This is a nanobody design run against the DUF1292 domain-containing protein from Clostridiaceae, with residues numbered sequentially along each chain as shown.

Target sequence: MKDKIYSFRNENGDLLSYIVKEQLSVNSNDYIIMTPEKNKSKIEVYKYNYDEDNEALELVDDEKTIKMLKTISKVM

Starting nanobody: QVQLQESGGGLVQAGGSLRLSCAASGNIVSIDTMGWYRQAPGKEREFVAAIDPDGMTAYADSVKGRFTISRDNAKNTVYLQMNSLKPEDTAVYYCASLGYGYWGQGTQVTVSS

Here is the predicted structure of the unmutated complex.
């Protein structure tokens, strides 16, 4: 499997690496479905969440968006 | 038992447009999440677009901005407007009723360079 890796450092300086599984748009918002490189059985959904100084990924907690993603996604 | 029938596929040059239709034999389009999937030879079927009963839409990143899913509940029909077509969009396109698990037979879309 040829996977794209996304890496970032958390507030403690730890390097966190994720395998990108799927990229989708829901109602004009962009979502990334990823699995931690260290725990490939765990599926996590992130939203691009912009503020002017950060283009951060935030964990998705919106139930309606998660339901849509679970319905359409091949990895969830 | 509901039947889904796709239409509107064909041959088109790159940069062109097509509109696919999916007619349902029962009153399902307004109550289920309807989707389009596609499969090219030798590849896995992949998600293209979906619309849920509330009108929430979703798109694969590869088609965002070029494809638009819509529906007409009175006609029990789902549409896929495909603009700015690329050879990579060549596939059999399937309509699906995702909650109930109904699938159409597919319509071929071929995009020539």
């Amino acid at each position: 499997m040829k996977d794209k890796i996304y890496s970032f450092r958390n507030e403690n300086g730890d390097l966190l690496s994720y395998i990108v599984k799927e990229q989708l748009s829901v109602n004009s918002n962009d979502y990334i479905i990823m699995t931690p490189e260290k725990n490939k059985s765990k599926i996590e959904v992130y939203k691009y969440n912009y503020d002017e100084d950060n283009e951060a990924l935030e964990l998705v907690d919106d139930e309606k968006t998660i339901k849509m993603l679970k319905t359409i996604s091949k990895v969830m | 038992q509901v039947q889904l029938q796709e239409s509107g596929g064909g041959l088109v040059q790159a940069g062109g447009s097509l509109r696919l239709s999916c007619a349902a034999s029962g009153n399902i389009v307004s109550i289920d999440t309807m989707g389009w999937y596609r499969q090219a030879p030798g590849k896995e079927r992949e998600f293209v677009a979906a619309i849920d009963p509330d009108g929430m839409t979703a798109y694969a990143d590869s088609v965002k901005g070029r494809f638009t899913i819509s529906r007409d509940n009175a006609k029990n029909t789902v549409y896929l407007q495909m603009n700015s077509l690329k050879p990579e969009d060549t596939a059999v396109y399937y309509c699906a009723s995702l909650g109930y698990g109904y699938w159409g037979q597919g319509t071929q879309v071929t995009v020539s360079s």

Every structure and every binding outcome described here was computed, not measured, and any of them could be wrong.

The first round was Y59I, a single substitution in CDR2. Relative to the starting design, predicted binding improved, so I59 was carried forward. In the starting model, the backbone of Y59 paired with the backbone of S25 on a strand of the target, and I59 kept that pairing. The changes lay around it. Y37 now packed on the target's V75, A50 on its I72, and the binder's K64 hydrogen-bonded to S25. In exchange, D52 lost its packing on M68, and the backbone of T57 lost its hydrogen bonds to N27. The smaller, non-aromatic side chain may have let the neighbors settle closer to the target's greasy residues, but with contacts both won and lost, that is only an inference.

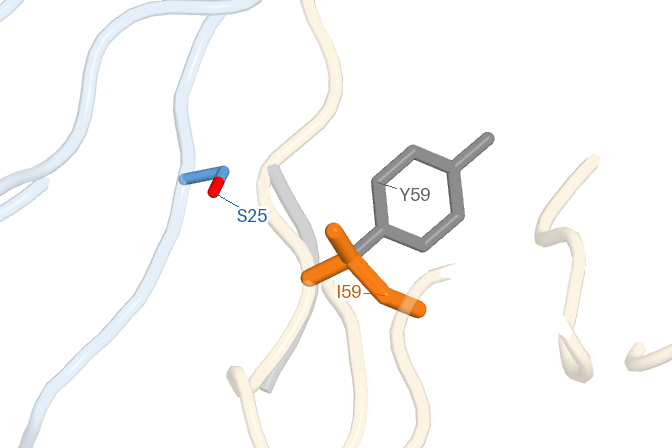
Close-up of Y59I, with the old side chain in gray, the new one in orange and the target's S25 in blue. These views use one predicted model apiece and draw its polar contacts as dashes; the description keeps to bonds found in a majority of the models.

Next came T57G, two positions earlier in CDR2. Carrying T57G, the binder was predicted to bind far worse than the working design, which stayed as it was. T57 had sat near S25, V26, N27 and M68 of the target without making a firm contact with any of them. G57 actually regained the backbone hydrogen bonds to N27, E44 formed a salt bridge with the target's K74, and D61 was no longer close to the like-charged D30. On the other side of the ledger, Y37 came off V75 and A50 came off I72. The contacts alone do not account for so large a drop. Glycine has no side chain at all, and that loss may be part of the reason.

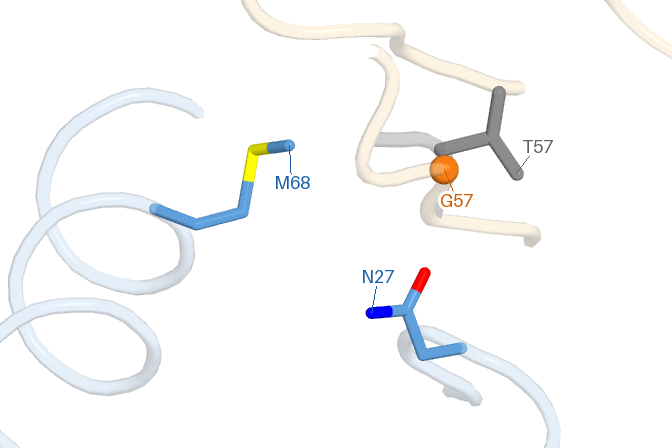
Close-up of T57G, with the target's N27 and M68.

The third round paired D54S with I59P, both in CDR2. The thing to know about D54S + I59P is that together they were predicted to weaken the interaction with the target by a large margin, and the working design was kept. D54 had packed on the target's K64 and formed a salt bridge with it; the uncharged S54 could not, and was left merely nearby. At 59, the backbone pairing with S25 disappeared, as might be expected of proline, whose backbone nitrogen has no hydrogen to offer. The whole binder also shifted in the model, and Y37 lost its hydrogen bond to the backbone of I72 while F47 lost its packing on L24. Either substitution could have done the damage.

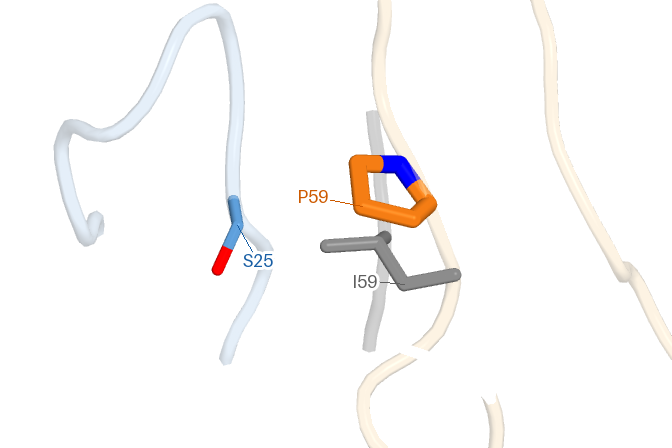
Close-up of I59P, with the target's S25.

Then T33W + T57K were made together, one in CDR1 and one in CDR2. So, the T33W + T57K variant versus the working design: the variant was predicted to bind tighter, and it became the new working design. T33 had only been near M68, whereas W33 packed on M68, T71 and I72 along the target's helix. K57 showed backbone hydrogen bonds with N27 that T57 had lacked. The pose moved again: Y37 exchanged V75 for K74, A50 lost I72, and D52 lost a salt bridge with the target's K64. The broad aromatic ring of W33 covered more of the greasy helix surface, which may have helped, but nothing in this round separates its effect from that of K57.

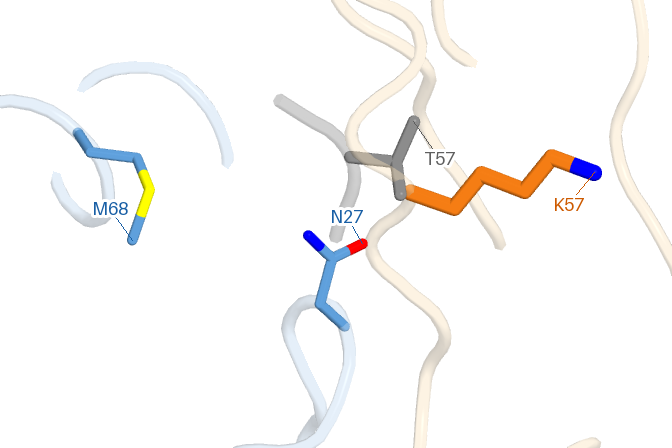
Close-up of T57K, with the target's N27 and M68.

Three neighboring CDR2 residues changed at once in the round that followed, K57V + A58V + I59E. The binder with K57V + A58V + I59E was predicted to underperform the working design badly, so none of the three was kept. Before the change, K57 and I59 held backbone hydrogen bonds to N27 and S25, and A58 sat close to S25, V26 and I72 without firm contact. Afterward the model gave no reliable placement, so there are no new contacts to read. Putting a negative charge where a greasy isoleucine had been is one plausible cause, though the three cannot be told apart here.

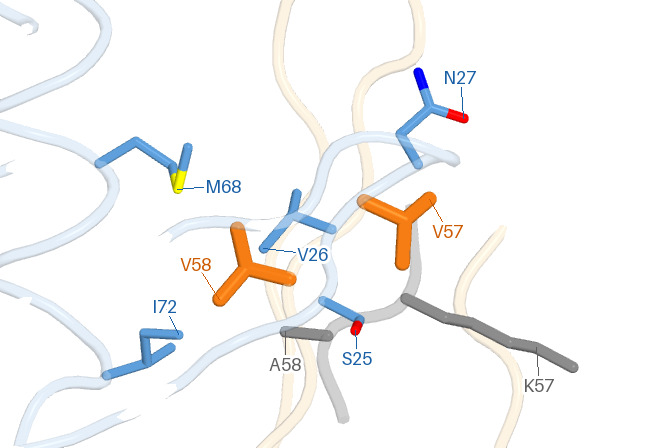
Close-up of A58V and K57V, with the target's S25, V26, N27, M68 and I72.

D52Y, also in CDR2, was tried alone. Per the model, binding after D52Y, relative to the working design, moved sharply downward, and D52 was retained. In the working design, D52 had no steady contact with the target, so no obvious interaction was being given up. The variant's placement was too uncertain to show what Y52 did. Tyrosine is much larger than aspartate, and it may have been crowded by the bulky W33, but that is a guess.

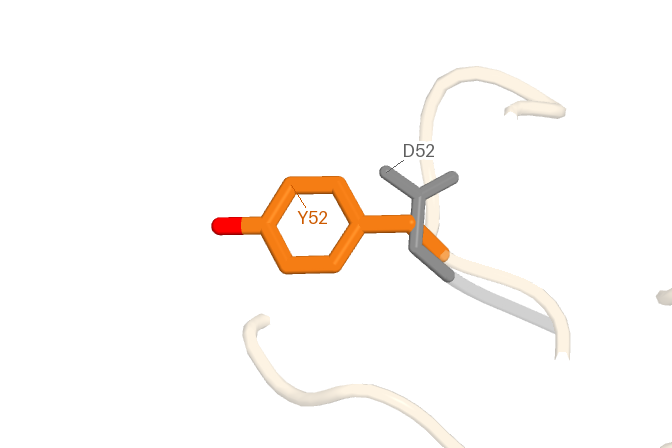
Close-up of D52Y, where no target residue is close enough to be drawn.

I59L + L98A changed one residue in CDR2 and one in CDR3. Relative to the working design, predicted binding deteriorated severely, and both substitutions were dropped. I59 had been pairing through its backbone with S25, while L98 packed on T71 of the target's helix. No dependable pose came back for the variant. Alanine is smaller than leucine and would be expected to fill less space against the helix, which is one possible reason, but I59L was changed at the same time and may share the blame.

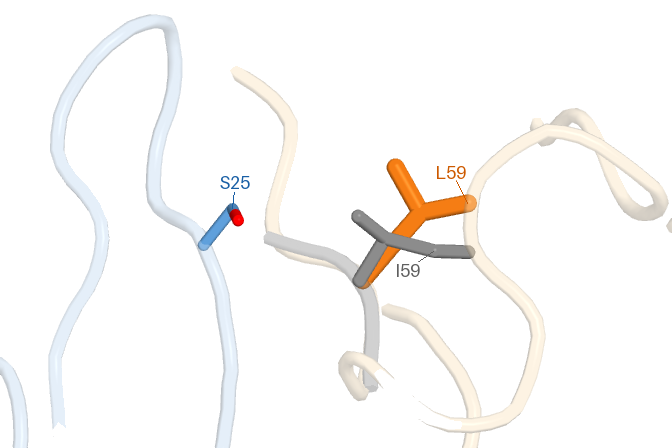
Close-up of I59L, laid onto the earlier design's pose, with the target's S25.

A58P + L98F came next, again joining CDR2 to CDR3. Carrying A58P + L98F, the binder was predicted to bind far worse than the working design, which was left unchanged. A58 had been close to S25, V26 and I72, and L98 had packed on T71. The variant could not be placed with any confidence. Both new side chains are larger than the ones they replaced, so crowding is a reasonable suspicion, with no way to say at which position.

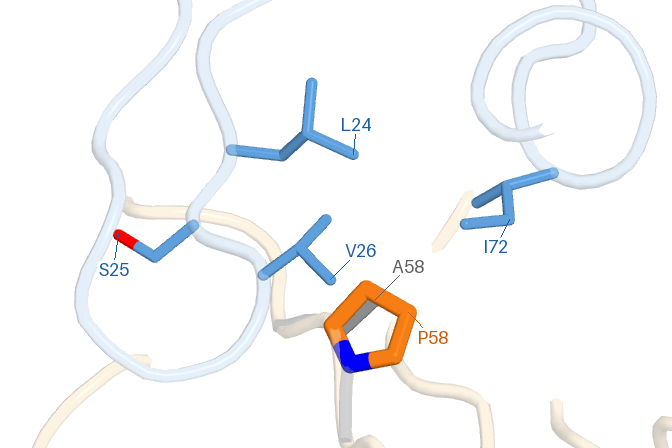
Close-up of A58P, laid onto the earlier design's pose, with the target's L24, S25, V26 and I72.

K57Q then tested position 57 by itself. The thing to know about K57Q is that it was predicted to weaken the interaction with the target, plainly though not drastically, and K57 stayed. The backbone hydrogen bonds to N27 were the same before and after. The only listed loss was next door, where M56 no longer packed on N27. That may have contributed, but the contacts offer little more by way of explanation.

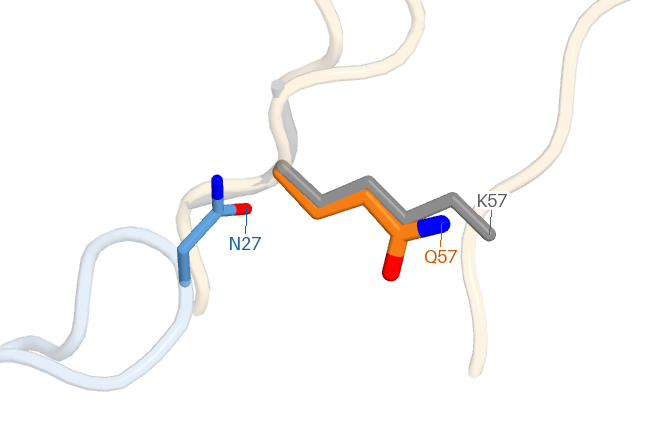
Close-up of K57Q, with the target's N27.

The following round combined W33T + D52Y + M56I, which put the original threonine back in CDR1 and changed two CDR2 residues. So, the W33T + D52Y + M56I variant versus the working design: the variant was predicted to bind tighter, and all three substitutions were carried forward. T33 packed on T71 alone, a smaller footprint than that of W33. Y52, however, packed on M68 and I72, and its side chain hydrogen-bonded to the backbone of M68, where D52 had made no steady contact. I56 packed on N27 and M68, in place of M56 on V26 and N27. Around them, A50 packed on I72, A58 on V26, and L98 moved from T71 to I72, while K57 kept only part of its backbone bonding to N27. An aromatic ring with a polar group suits this greasy stretch of helix, and D52Y had fared badly beside W33, so the smaller T33 may have made room for it. The three arrived together, though, and none can be credited alone.

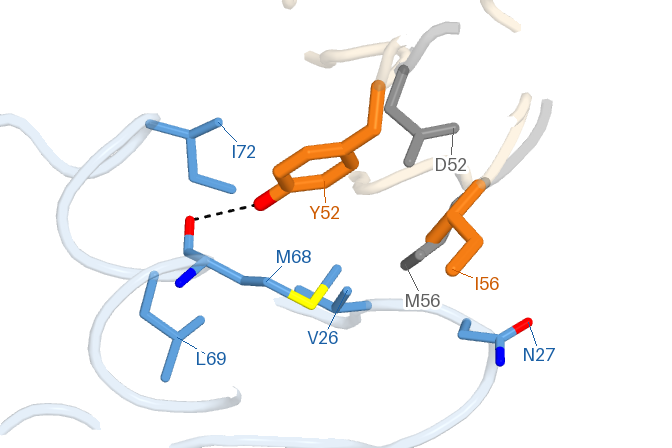
Close-up of M56I and D52Y, with the target's V26, N27, M68, L69 and I72.

T33N revisited the CDR1 position. The binder with T33N was predicted to underperform the working design by a wide margin, and T33 was kept. T33 had packed on T71; for N33 there was no pose solid enough to interpret. Asparagine is larger and more polar than threonine, which may suit this snug contact with the helix poorly.

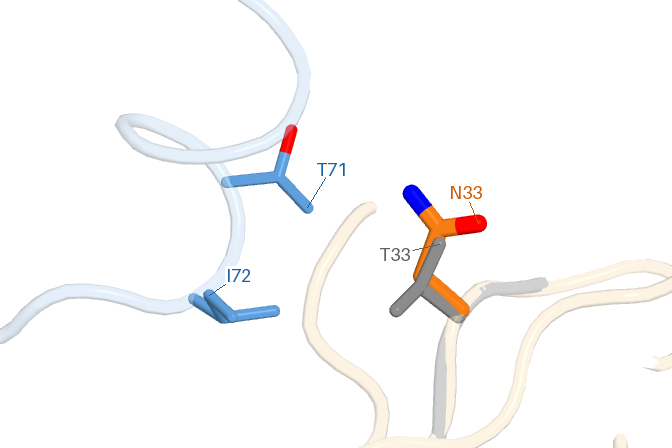
Close-up of T33N, laid onto the earlier design's pose, with the target's T71 and I72.

Y52W exchanged one aromatic residue in CDR2 for another. Per the model, binding after Y52W, relative to the working design, moved neither up nor down to any meaningful degree, and Y52 was retained. W52 still packed on M68 and I72 but lost the hydrogen bond to the backbone of M68, while L98 gained packing on T71. The shared aromatic packing probably matters more here than that one hydrogen bond.

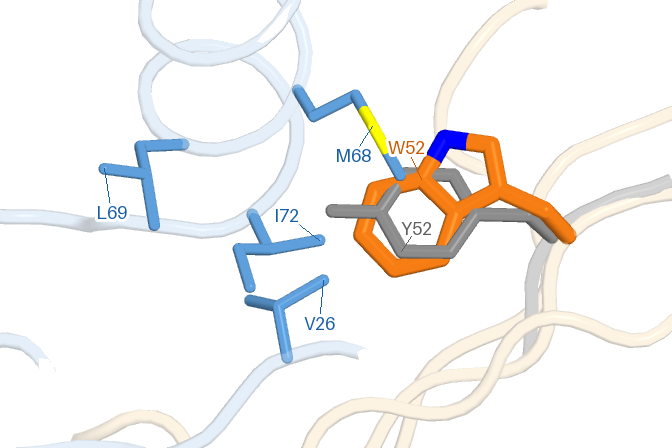
Close-up of Y52W, with the target's V26, M68, L69 and I72.

Y52R + I59Y altered two CDR2 positions, the second returning to the starting residue. Relative to the working design, predicted binding deteriorated greatly, and neither substitution was kept. Y52 had packed on M68 and I72 and bonded to the backbone of M68, and I59 had paired with S25. The model did not settle on a credible arrangement for the variant. Arginine puts a positive charge against a greasy surface, a likely handicap, but I59Y may also have contributed.

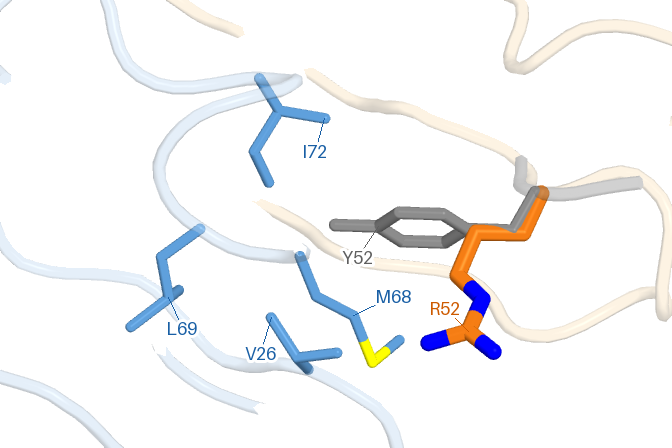
Close-up of Y52R, laid onto the earlier design's pose, with the target's V26, M68, L69 and I72.

K57V was then tried on its own. Carrying K57V, the binder was predicted to bind about as well as the working design, and K57 was kept. V57 held the same backbone pairing with N27, and the one listed loss was the packing of the binder's K64 on S25. The charge of lysine therefore seems to add little at this position.

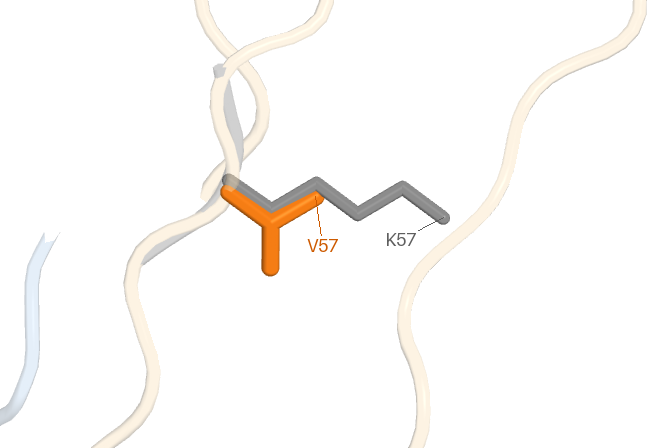
Close-up of K57V, where no target residue is close enough to be drawn.

I56L + A58F + L98Q changed two residues in CDR2 and one in CDR3. The thing to know about I56L + A58F + L98Q is that the set was predicted to weaken the interaction with the target severely, and the working design stood. I56 had packed on N27 and M68, A58 on V26, and L98 on I72. None of the replacements could be located with confidence. A large ring in place of a small alanine, or a polar glutamine in place of a greasy leucine, could each be responsible.

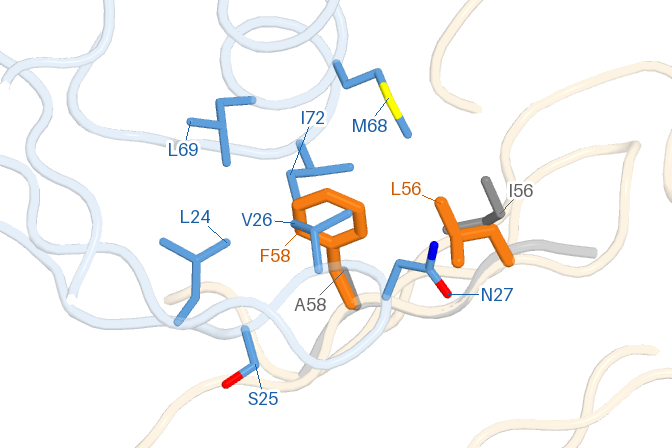
Close-up of A58F and I56L, laid onto the earlier design's pose, with the target's L24, S25, V26, N27, M68, L69 and I72.

A50T + I56E + L98W likewise spanned CDR2 and CDR3. So, the A50T + I56E + L98W variant versus the working design: the variant was predicted to bind far weaker, and all three were discarded. A50 and L98 had both packed on I72, and I56 on N27 and M68. The variant's pose was again too doubtful to read. A negative charge at 56, where a greasy side chain had met M68, is a plausible problem, but the other two changes cannot be cleared.

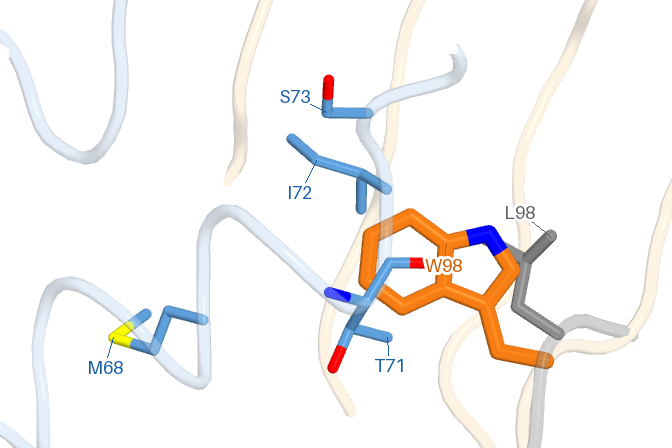
Close-up of L98W, laid onto the earlier design's pose, with the target's M68, T71, I72 and S73.

The best design overall was therefore the one from the W33T + D52Y + M56I round. It differs from the start by D52Y, M56I, T57K and Y59I, and it was predicted to bind far better than the starting nanobody.

Final design: QVQLQESGGGLVQAGGSLRLSCAASGNIVSIDTMGWYRQAPGKEREFVAAIYPDGIKAIADSVKGRFTISRDNAKNTVYLQMNSLKPEDTAVYYCASLGYGYWGQGTQVTVSS

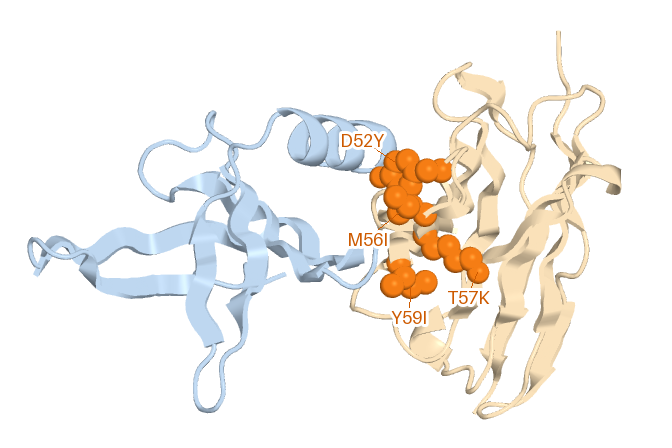
The whole final complex, with the target in pale blue, the binder in pale orange and the side chains that differ from the start as orange spheres.

What the predictions favor for this target is a binder that meets two surfaces at once: the greasy helix face around M68, T71 and I72, and the strand from Q23 to V26 with N27 just beyond it. Against the helix, they favor an aromatic residue at 52, where Y and W scored alike, beside a small T33; N33 fared far worse, and Y52 failed when W33 was its neighbor. L98 and A50 complete that contact. Every replacement tried at 98, whether smaller, larger or polar, sat in a losing combination, as did the only one at 50, so keeping both is prudent rather than proven. Along the strand, I59 is the best-supported choice, having beaten Y59 alone at the outset, while P, E and L appeared only in losing combinations. A small A58 and a greasy I56 look sensible on the same limited evidence. Position 57 accepts K or V, but G was much worse and Q somewhat worse, even though both kept backbone bonds to N27, so that pairing is not enough by itself. In the framework, Y37 and F47 reach the helix, D61 pairs with Q23, and the binder's K64 forms a salt bridge with D30; none of these was ever varied. The things to avoid, as far as the predictions go, are charge facing the greasy helix, proline where the backbone pairs with the strand, and bulk at the snug positions.